# Designing a minibinder for a mycobacterial YCII-related protein

Our target is a YCII-related domain-containing protein from an unclassified Mycobacterium.

Target sequence: MSSDGEFDFEVMKAQGEAAGVPELYLLIMTPLPVTGSAPAVPAALEVHYAYMHRLVADGKVLAIGPCMGEPSIAGHAPVPPGFGILSVGSREEAEQIARDEPFHAMGWRHNTVMAWTPKFGSLIEVLRDAARPEE

Starting binder: SKKKNLTPDETHEILLLIAFKILLLHIEKGLSKKEAKKLVKEGFDEVKKSADEKLVDKMESAGMKAIENAGNKNPYVVAAELNKDFEKIVEEA

Co-folded model of the target and the binder:
Amino acid sequence: MSSDGEFDFEVMKAQGEAAGVPELYLLIMTPLPVTGSAPAVPAALEVHYAYMHRLVADGKVLAIGPCMGEPSIAGHAPVPPGFGILSVGSREEAEQIARDEPFHAMGWRHNTVMAWTPKFGSLIEVLRDAARPEE
Amino acid sequence: SKKKNLTPDETHEILLLIAFKILLLHIEKGLSKKEAKKLVKEGFDEVKKSADEKLVDKMESAGMKAIENAGNKNPYVVAAELNKDFEKIVEEA
Repeated sequence: MSSDGEFDFEVMKAQGEAAGVPELYLLIMTPLPVTGSAPAVPAALEVHYAYMHRLVADGKVLAIGPCMGEPSIAGHAPVPPGFGILSVGSREEAEQIARDEPFHAMGWRHNTVMAWTPKFGSLIEVLRDAARPEE
Repeated sequence: SKKKNLTPDETHEILLLIAFKILLLHIEKGLSKKEAKKLVKEGFDEVKKSADEKLVDKMESAGMKAIENAGNKNPYVVAAELNKDFEKIVEEA
């Protein structure tokens, strides 16, 4: 923790890891530009769902789904943006999940991961319990 | 005579799902490489009865390479890469 009151994410992360403060990871999935004809979405969606079902079965996803909204952006993959909350043991594991996600691997989405410390909300106790490490 | 009514996109869809299921069996359930290749050949040959033979042959070759090179890779990634190969094959058809 910085002693001058200035926000320092690396210090906060290291202190959380040292104290066993739980972390969750946001998975943010953004459609990418694609070339060529429309991809074969039904089969690809089945691969994507199988991957997601496996993550849920392994206890690695608290919630995930599409961000429904405007129609597909012209020239982008015909998949919506997506958002999820990962409960995993490290940033490295969260990043591997993001890289191995089938729409990302197909070049249809760019996936990013951000460490997230829930602080406020009606679900805060549930989220903290799901992320709580052993001391 | 034979009835050939699957489009290239429909062929792509069906063959990707067949290959994905076989990749899961091979990588995650211990199905041998030899047996996985046999299943690809048998499944793709069945689809060939209703599809463009040259298209299926190209996709079969890509599927066989995916199994040959799979090792302990993540099967969902292998399937995604194969999907990209199938997209190119359809574009060229």

Every structure and binding outcome here comes from computation, not measurement.

## The two binding helices

In the first trial, we change the binder's Ala80 to Tyr, and it comes out far behind the starting design in the prediction. Ala80, on helix 4, nestles against the target's Pro102, Ala105 and Met106. With tyrosine there, the binder cannot be placed reliably, probably because the ring has no room. The start remains our reference, the design to beat.

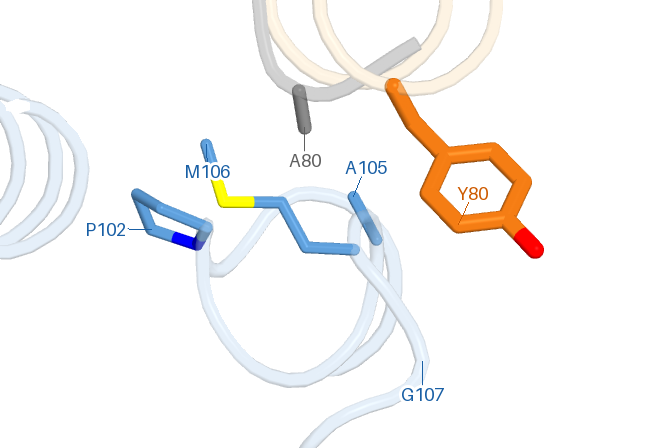
Ala80 to Tyr beside the target's Pro102, Ala105 and Met106, with the old side chain gray, the new one orange and target residues blue. Dashes in these pictures mark polar contacts in a single prediction; the text follows the consensus of the predictions, so the two can differ.

Trial 2 combines Leu17 to Trp, Asn74 to Tyr and Asn83 to Ile, and is predicted to destabilize the complex severely. Leu17, on helix 1, lies against the target's Ala43 and Glu46; Asn74, in a loop, hydrogen-bonds to its Asp100; and Asn83, on helix 4, touches its Met106. No dependable arrangement emerges, and we cannot separate the three effects.

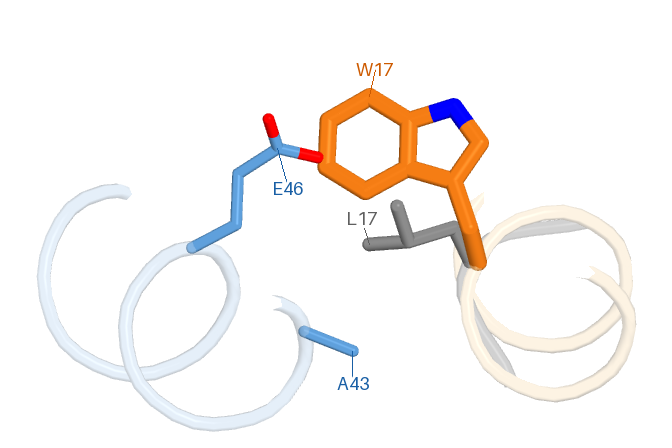
Leu17 to Trp, overlaid on the reference pose, with the target's Ala43 and Glu46.

Trial 3 pairs Ala80 to Tyr with Glu91 to Thr, and comes out far behind in the prediction. Glu91, further along helix 4, only grazes the target's Thr35, Gly36 and Ser37. The binder's position is again uncertain, which the tyrosine alone could explain.

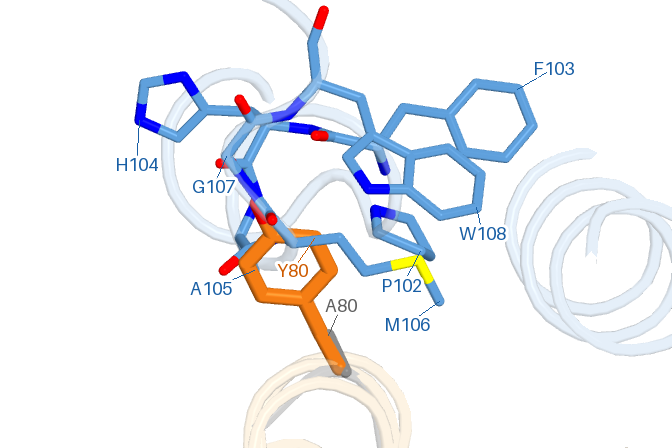
Ala80 to Tyr, overlaid on the reference pose, with target residues Pro102 through Trp108.

## Helix 4 and the patch around the target's Met106

Trial 4 brings Asn83 to Trp and Glu91 to Gln, which together are predicted to stabilize the complex. Asparagine reached only the target's Met106. Tryptophan also covers Pro39, Ala44 and Trp108, and hydrogen-bonds to the backbone of Ala40. The binder's Glu87 now meets the target's Pro39, while Gln91 makes no lasting contact. Covering that nonpolar patch is a plausible explanation, though neither mutation is tested alone. This becomes the reference.

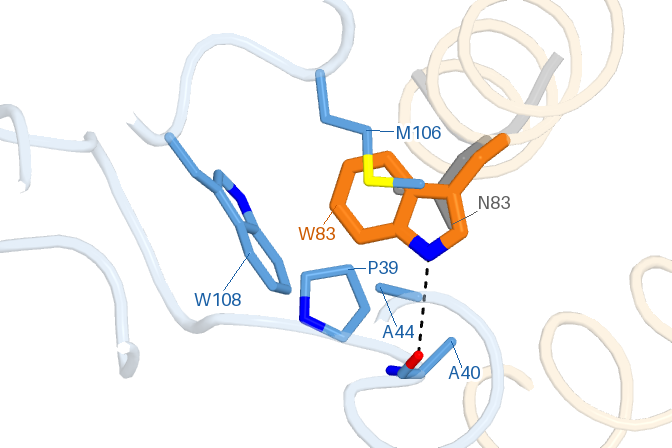
Asn83 to Trp among the target's Pro39, Ala40, Ala44, Met106 and Trp108.

With His12 to Met, Trp83 to Phe and Gln91 to Glu, trial 5 comes out behind in the prediction. His12, on helix 1, rested on the target's Pro39 and Ala40, and methionine drifts away. Phe83 keeps much of the patch but trades Pro39 for Val41 and cannot make the hydrogen bond. The binder's Glu87 also leaves Pro39, and Glu91 stays clear of the target. A looser hold on this target loop may be the cost.

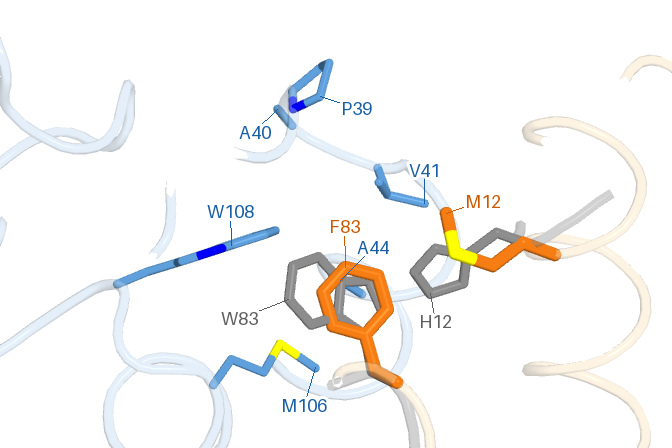
Trp83 to Phe and His12 to Met, with the target's Pro39, Ala40, Val41, Ala44, Met106 and Trp108.

In trial 6, Val77 to Asp and Lys84 to Trp are predicted to destabilize the complex greatly. These helix 4 residues touch the target's Asp100 and Met106, respectively. The variant has no trustworthy pose, perhaps because one aspartate repels the other, or because tryptophan crowds the surface.

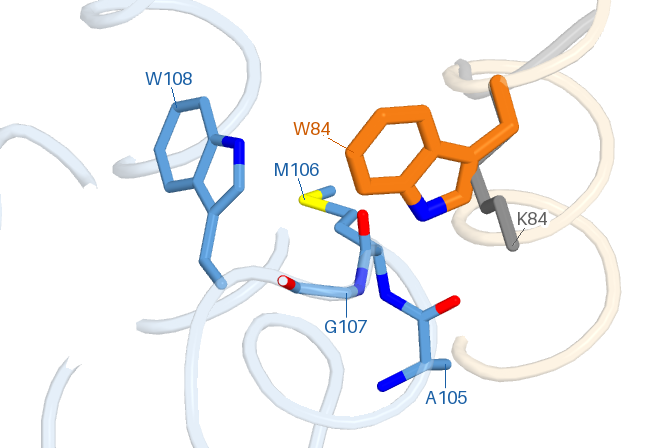
Lys84 to Trp, overlaid on the reference pose, near the target's Ala105, Met106, Gly107 and Trp108.

## Polar contacts and the target's Pro39 loop

Trial 7 makes His12 to Phe, Glu28 to Asp and Val77 to His, and comes out ahead in the prediction. Phe12 meets the target's Pro39 and Ala40 with a less polar ring. On helix 1, Asp28 forms a salt bridge to the target's Arg54, which Glu28 only brushes in the reference. His77 keeps valine's contact with the target's Asp100 and adds a hydrogen bond. Any of these could help, and together they advance even though Trp83 loses its hydrogen bond. We carry all three forward.

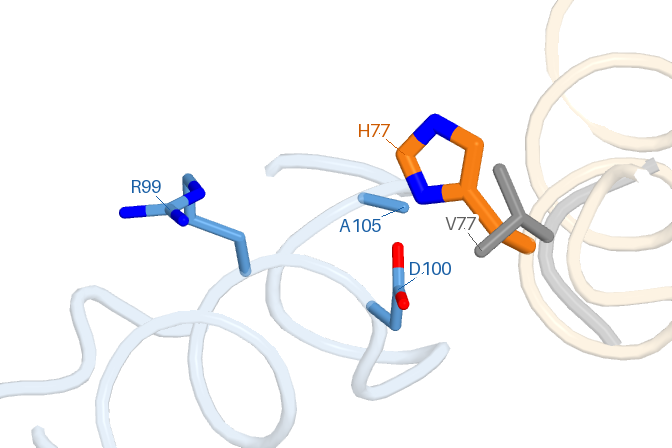
Val77 to His beside the target's Arg99, Asp100 and Ala105.

Trp83 to Tyr, on its own in trial 8, is predicted to stabilize the complex. Tyrosine keeps the contacts with the target's Pro39, Ala44, Met106 and Trp108, and adds a hydrogen bond to the Pro39 backbone. It appears to suit this spot by offering a ring for the nonpolar patch and a hydroxyl for the loop. This is our new reference.

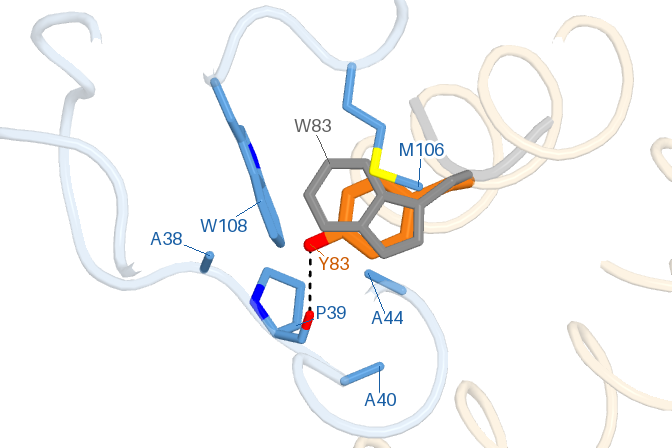
Trp83 to Tyr with the target's Ala38, Pro39, Ala40, Ala44, Met106 and Trp108.

Trial 9, Glu87 to Asp, comes out about level in the prediction. Both acids, projecting from helix 4, lean on the target's Pro39, so the difference in length seems to matter little. We keep Glu87.

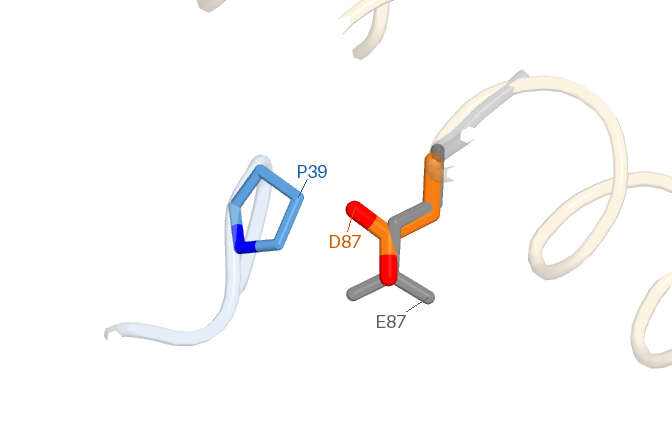
Glu87 to Asp next to the target's Pro39.

## Against the target helix bearing Val47

Phe20 to Leu, in trial 10, is predicted to destabilize the complex sharply. Phe20 extends from helix 1 onto the target's Val47 and Ala50. Leucine is also hydrophobic, yet the binder no longer settles convincingly, suggesting that the ring's size and shape matter.

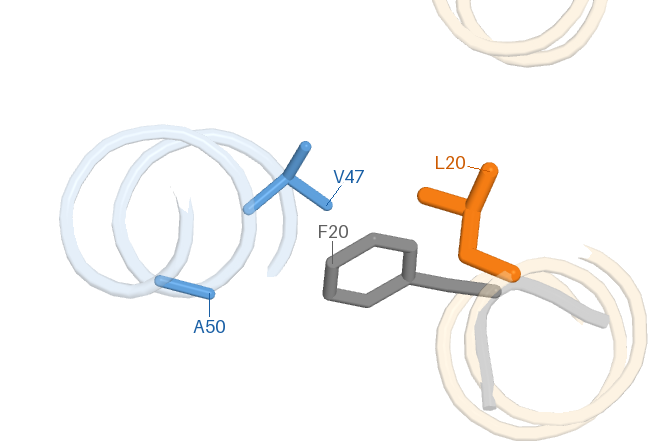
Phe20 to Leu, overlaid on the reference pose, with the target's Val47 and Ala50.

Trial 11 introduces Leu17 to Asp and Tyr76 to Arg, and comes out far behind in the prediction. Leu17 borders the target's Ala43 and Glu46, while Tyr76, on helix 4, lies along its Ala50, Tyr51 and Arg54. The variant's placement is unreliable. Each mutation puts a charge near a like charge and gives up nonpolar surface, so either could be responsible.

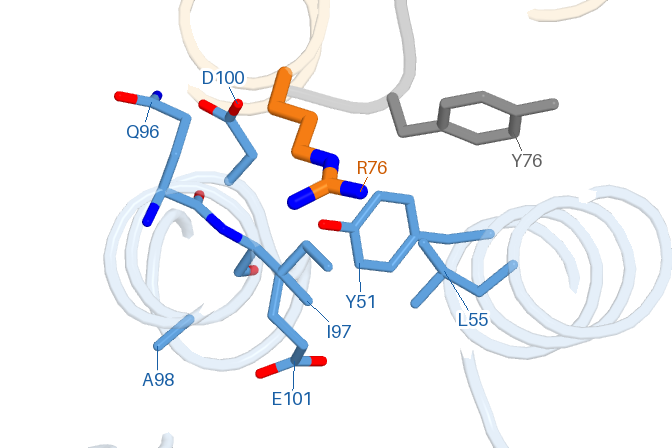
Tyr76 to Arg, overlaid on the reference pose, with target residues including Tyr51, Leu55, Asp100 and Glu101.

For trial 12, Phe12 to Tyr and Phe20 to Asn, a large destabilization of the complex is predicted. The original rings cover the target's Pro39 and Ala40 at one end, and Val47 and Ala50 at the other. Both positions become more polar, a likely mismatch for those surfaces, and no clear binding arrangement survives.

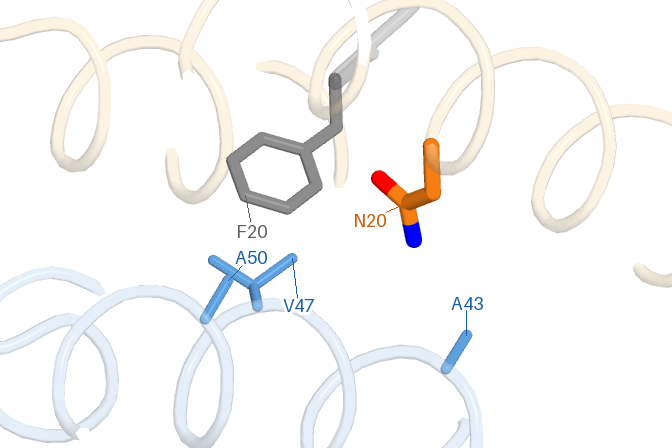
Phe20 to Asn with the target's Ala43, Val47 and Ala50.

Trial 13 tries Phe20 to Tyr alone, which comes out far behind in the prediction. The ring stays on the target's Val47 but leaves Ala50 for Ala43 and Met106. The binder's Lys84 gains a hydrogen bond to the target's Ala105 backbone, but Asp9 loses its bond to the Ala40 backbone, and His77 and Ala80 part from Ala105 and Pro102, respectively. Accommodating one hydroxyl seems to disturb both binder helices.

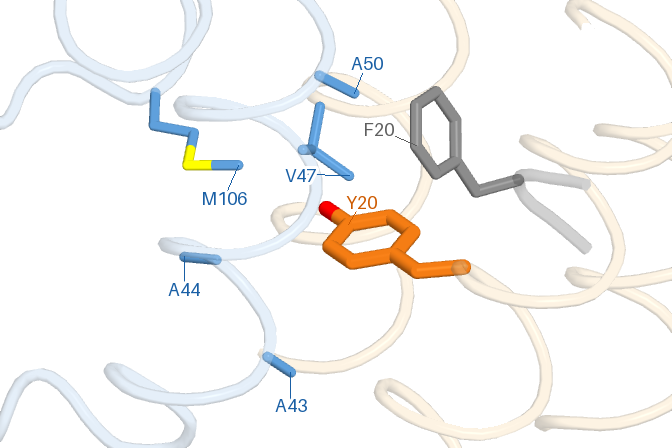
Phe20 to Tyr among the target's Ala43, Ala44, Val47, Ala50 and Met106.

## Helix 1 and its neighbors on helix 4

Together in trial 14, Phe12 to Arg, Leu16 to Ala and Glu87 to Gln are predicted to destabilize the complex. Arg12 only skims the target's Pro39 loop, Ala16 hardly reaches the Ala43 that leucine covered, and Gln87 leaves Pro39. The binder's Glu13 and Tyr83 find the target's Val41, but Asp9 loses its hydrogen bond. Thinner nonpolar contact may explain the setback.

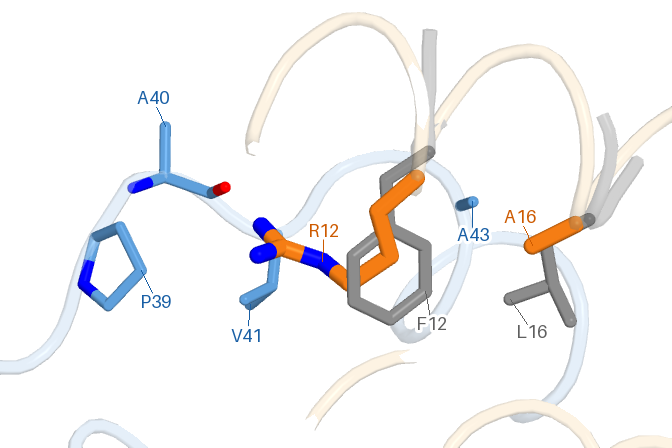
Phe12 to Arg and Leu16 to Ala, with the target's Pro39, Ala40, Val41 and Ala43.

Trial 15, with Asp28 to Pro and Glu87 to Ile, comes out far behind in the prediction. Proline cannot keep the salt bridge to the target's Arg54 and may distort helix 1, while isoleucine replaces an acid beside its Pro39. With the pose uncertain, we cannot apportion the damage.

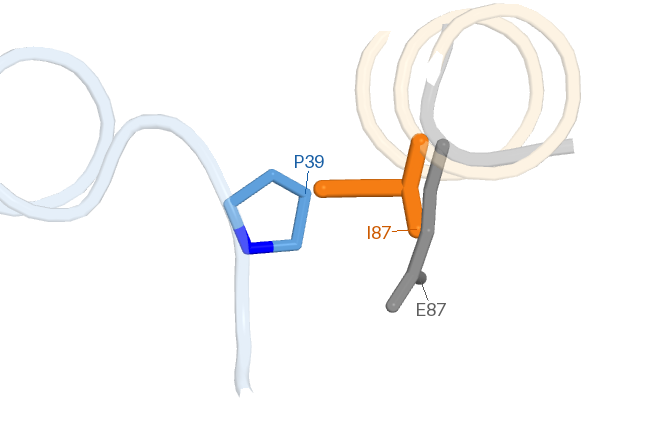
Glu87 to Ile, overlaid on the reference pose, beside the target's Pro39.

Trial 16 isolates Phe12 to Tyr, and it is predicted to destabilize the complex heavily. The added hydroxyl is enough to leave the binder without a credible position. It may fit poorly near the target's Pro39 and Ala40, but the contacts do not tell us why the effect is so large.

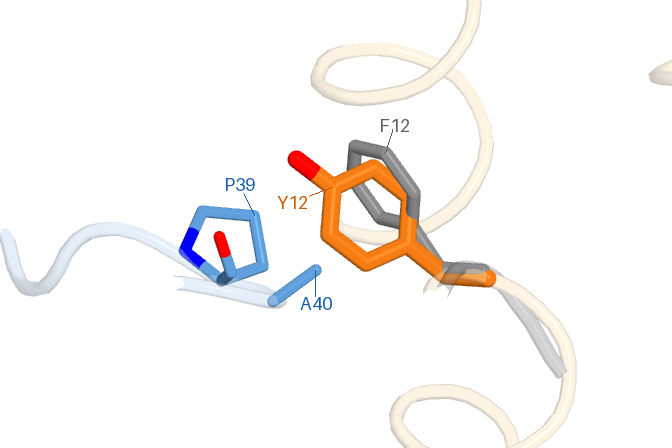
Phe12 to Tyr, overlaid on the reference pose, with the target's Pro39 and Ala40.

When trial 17 couples Phe20 to Tyr with Glu87 to Ala, the variant comes out far behind in the prediction. Tyr20 keeps the target's Val47 but loses Ala50, Ala87 falls away from its Pro39, and the binder's Asp9 again gives up its hydrogen bond. Tyr20 alone fares similarly, so we learn little about alanine.

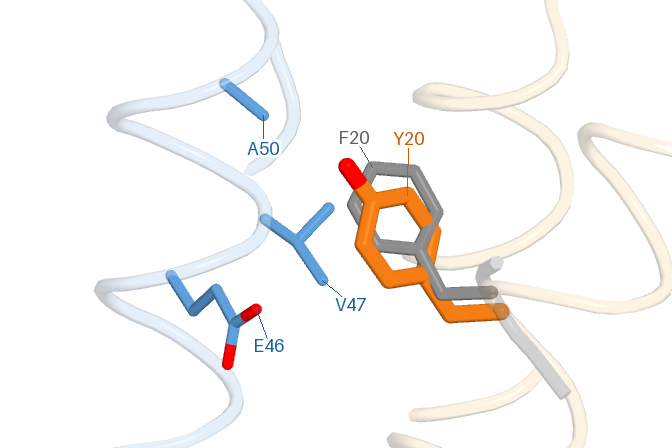
Phe20 to Tyr beside the target's Glu46, Val47 and Ala50.

In trial 18, Phe12 to His, His77 to Val and Tyr83 to Phe are predicted to destabilize the complex substantially. His12 touches the target's Ala40 but no longer Pro39. Val77 loses the hydrogen bond to its Asp100 and the contact with Ala105. Phe83 stays on the nonpolar patch but loses Pro39 and the backbone bond there, and Asp9's bond goes too. These losses probably add up.

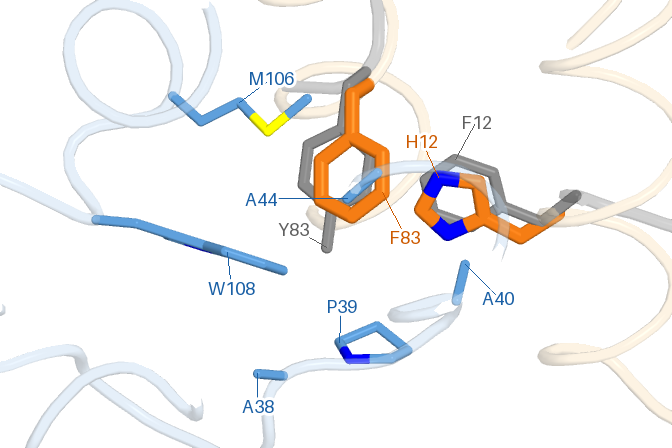
Tyr83 to Phe and Phe12 to His, with target residues including Pro39, Ala40, Ala44, Met106 and Trp108.

Trial 19 changes Asp9 to Lys and Leu16 to Arg, and comes out far behind in the prediction. In the reference, Asp9 on helix 1 hydrogen-bonds to the backbone of the target's Ala40, and Leu16 covers its Ala43. Long, positive side chains may suit neither role, and the binder cannot be docked with any certainty.

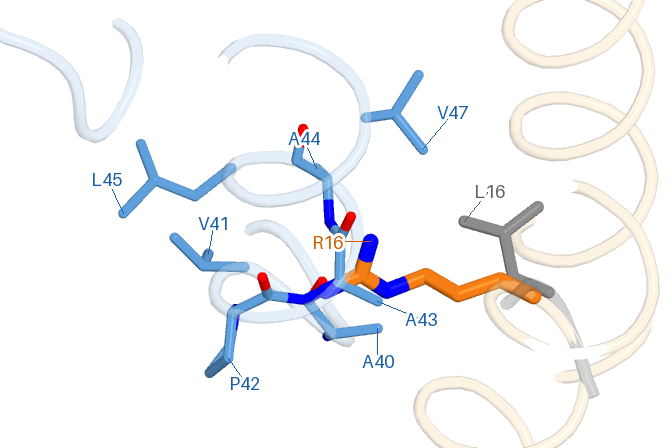
Leu16 to Arg, overlaid on the reference pose, with target residues including Ala40, Pro42, Ala43 and Val47.

## What this target asks of a binder

The best design is the reference from trial 8, which comes out far ahead of the start in the prediction, with a confidently modelled interface. It carries His12 to Phe, Glu28 to Asp, Val77 to His, Asn83 to Tyr and Glu91 to Gln.

Final binder: SKKKNLTPDETFEILLLIAFKILLLHIDKGLSKKEAKKLVKEGFDEVKKSADEKLVDKMESAGMKAIENAGNKNPYHVAAELYKDFEKIVQEA

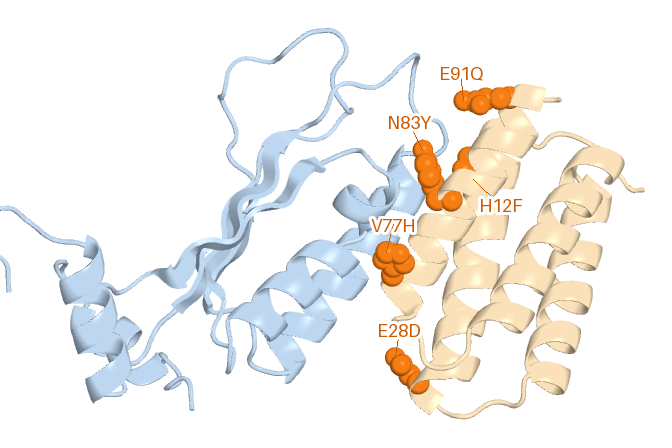
The whole final complex, with the target pale blue, the binder pale orange and side chains that differ from the start as orange spheres.

The predictions favor closely fitted rings on the target's nonpolar surfaces. On the binder, that means Phe12 against the target's Pro39 and Ala40, Phe20 against Val47 and Ala50, and Tyr83 across Pro39, Ala44, Met106 and Trp108, with its hydroxyl reaching the backbone. Position 80 does better with alanine than with a bulky tyrosine, and position 87 accepts either acid.

The favored design also holds the target's Ala40 backbone with Asp9, its Arg54 with Asp28 and its Asp100 with His77, while binder residues Leu16, Leu17 and Tyr76 supply further nonpolar contact. These positions change only in combinations, so their individual worth is less certain.

The predictions argue most clearly against tyrosine at binder positions 12, 20 and 80, and leucine at 20. More tentatively, they discourage charges at 16, 17 and 76, an acid at 77 and proline at 28.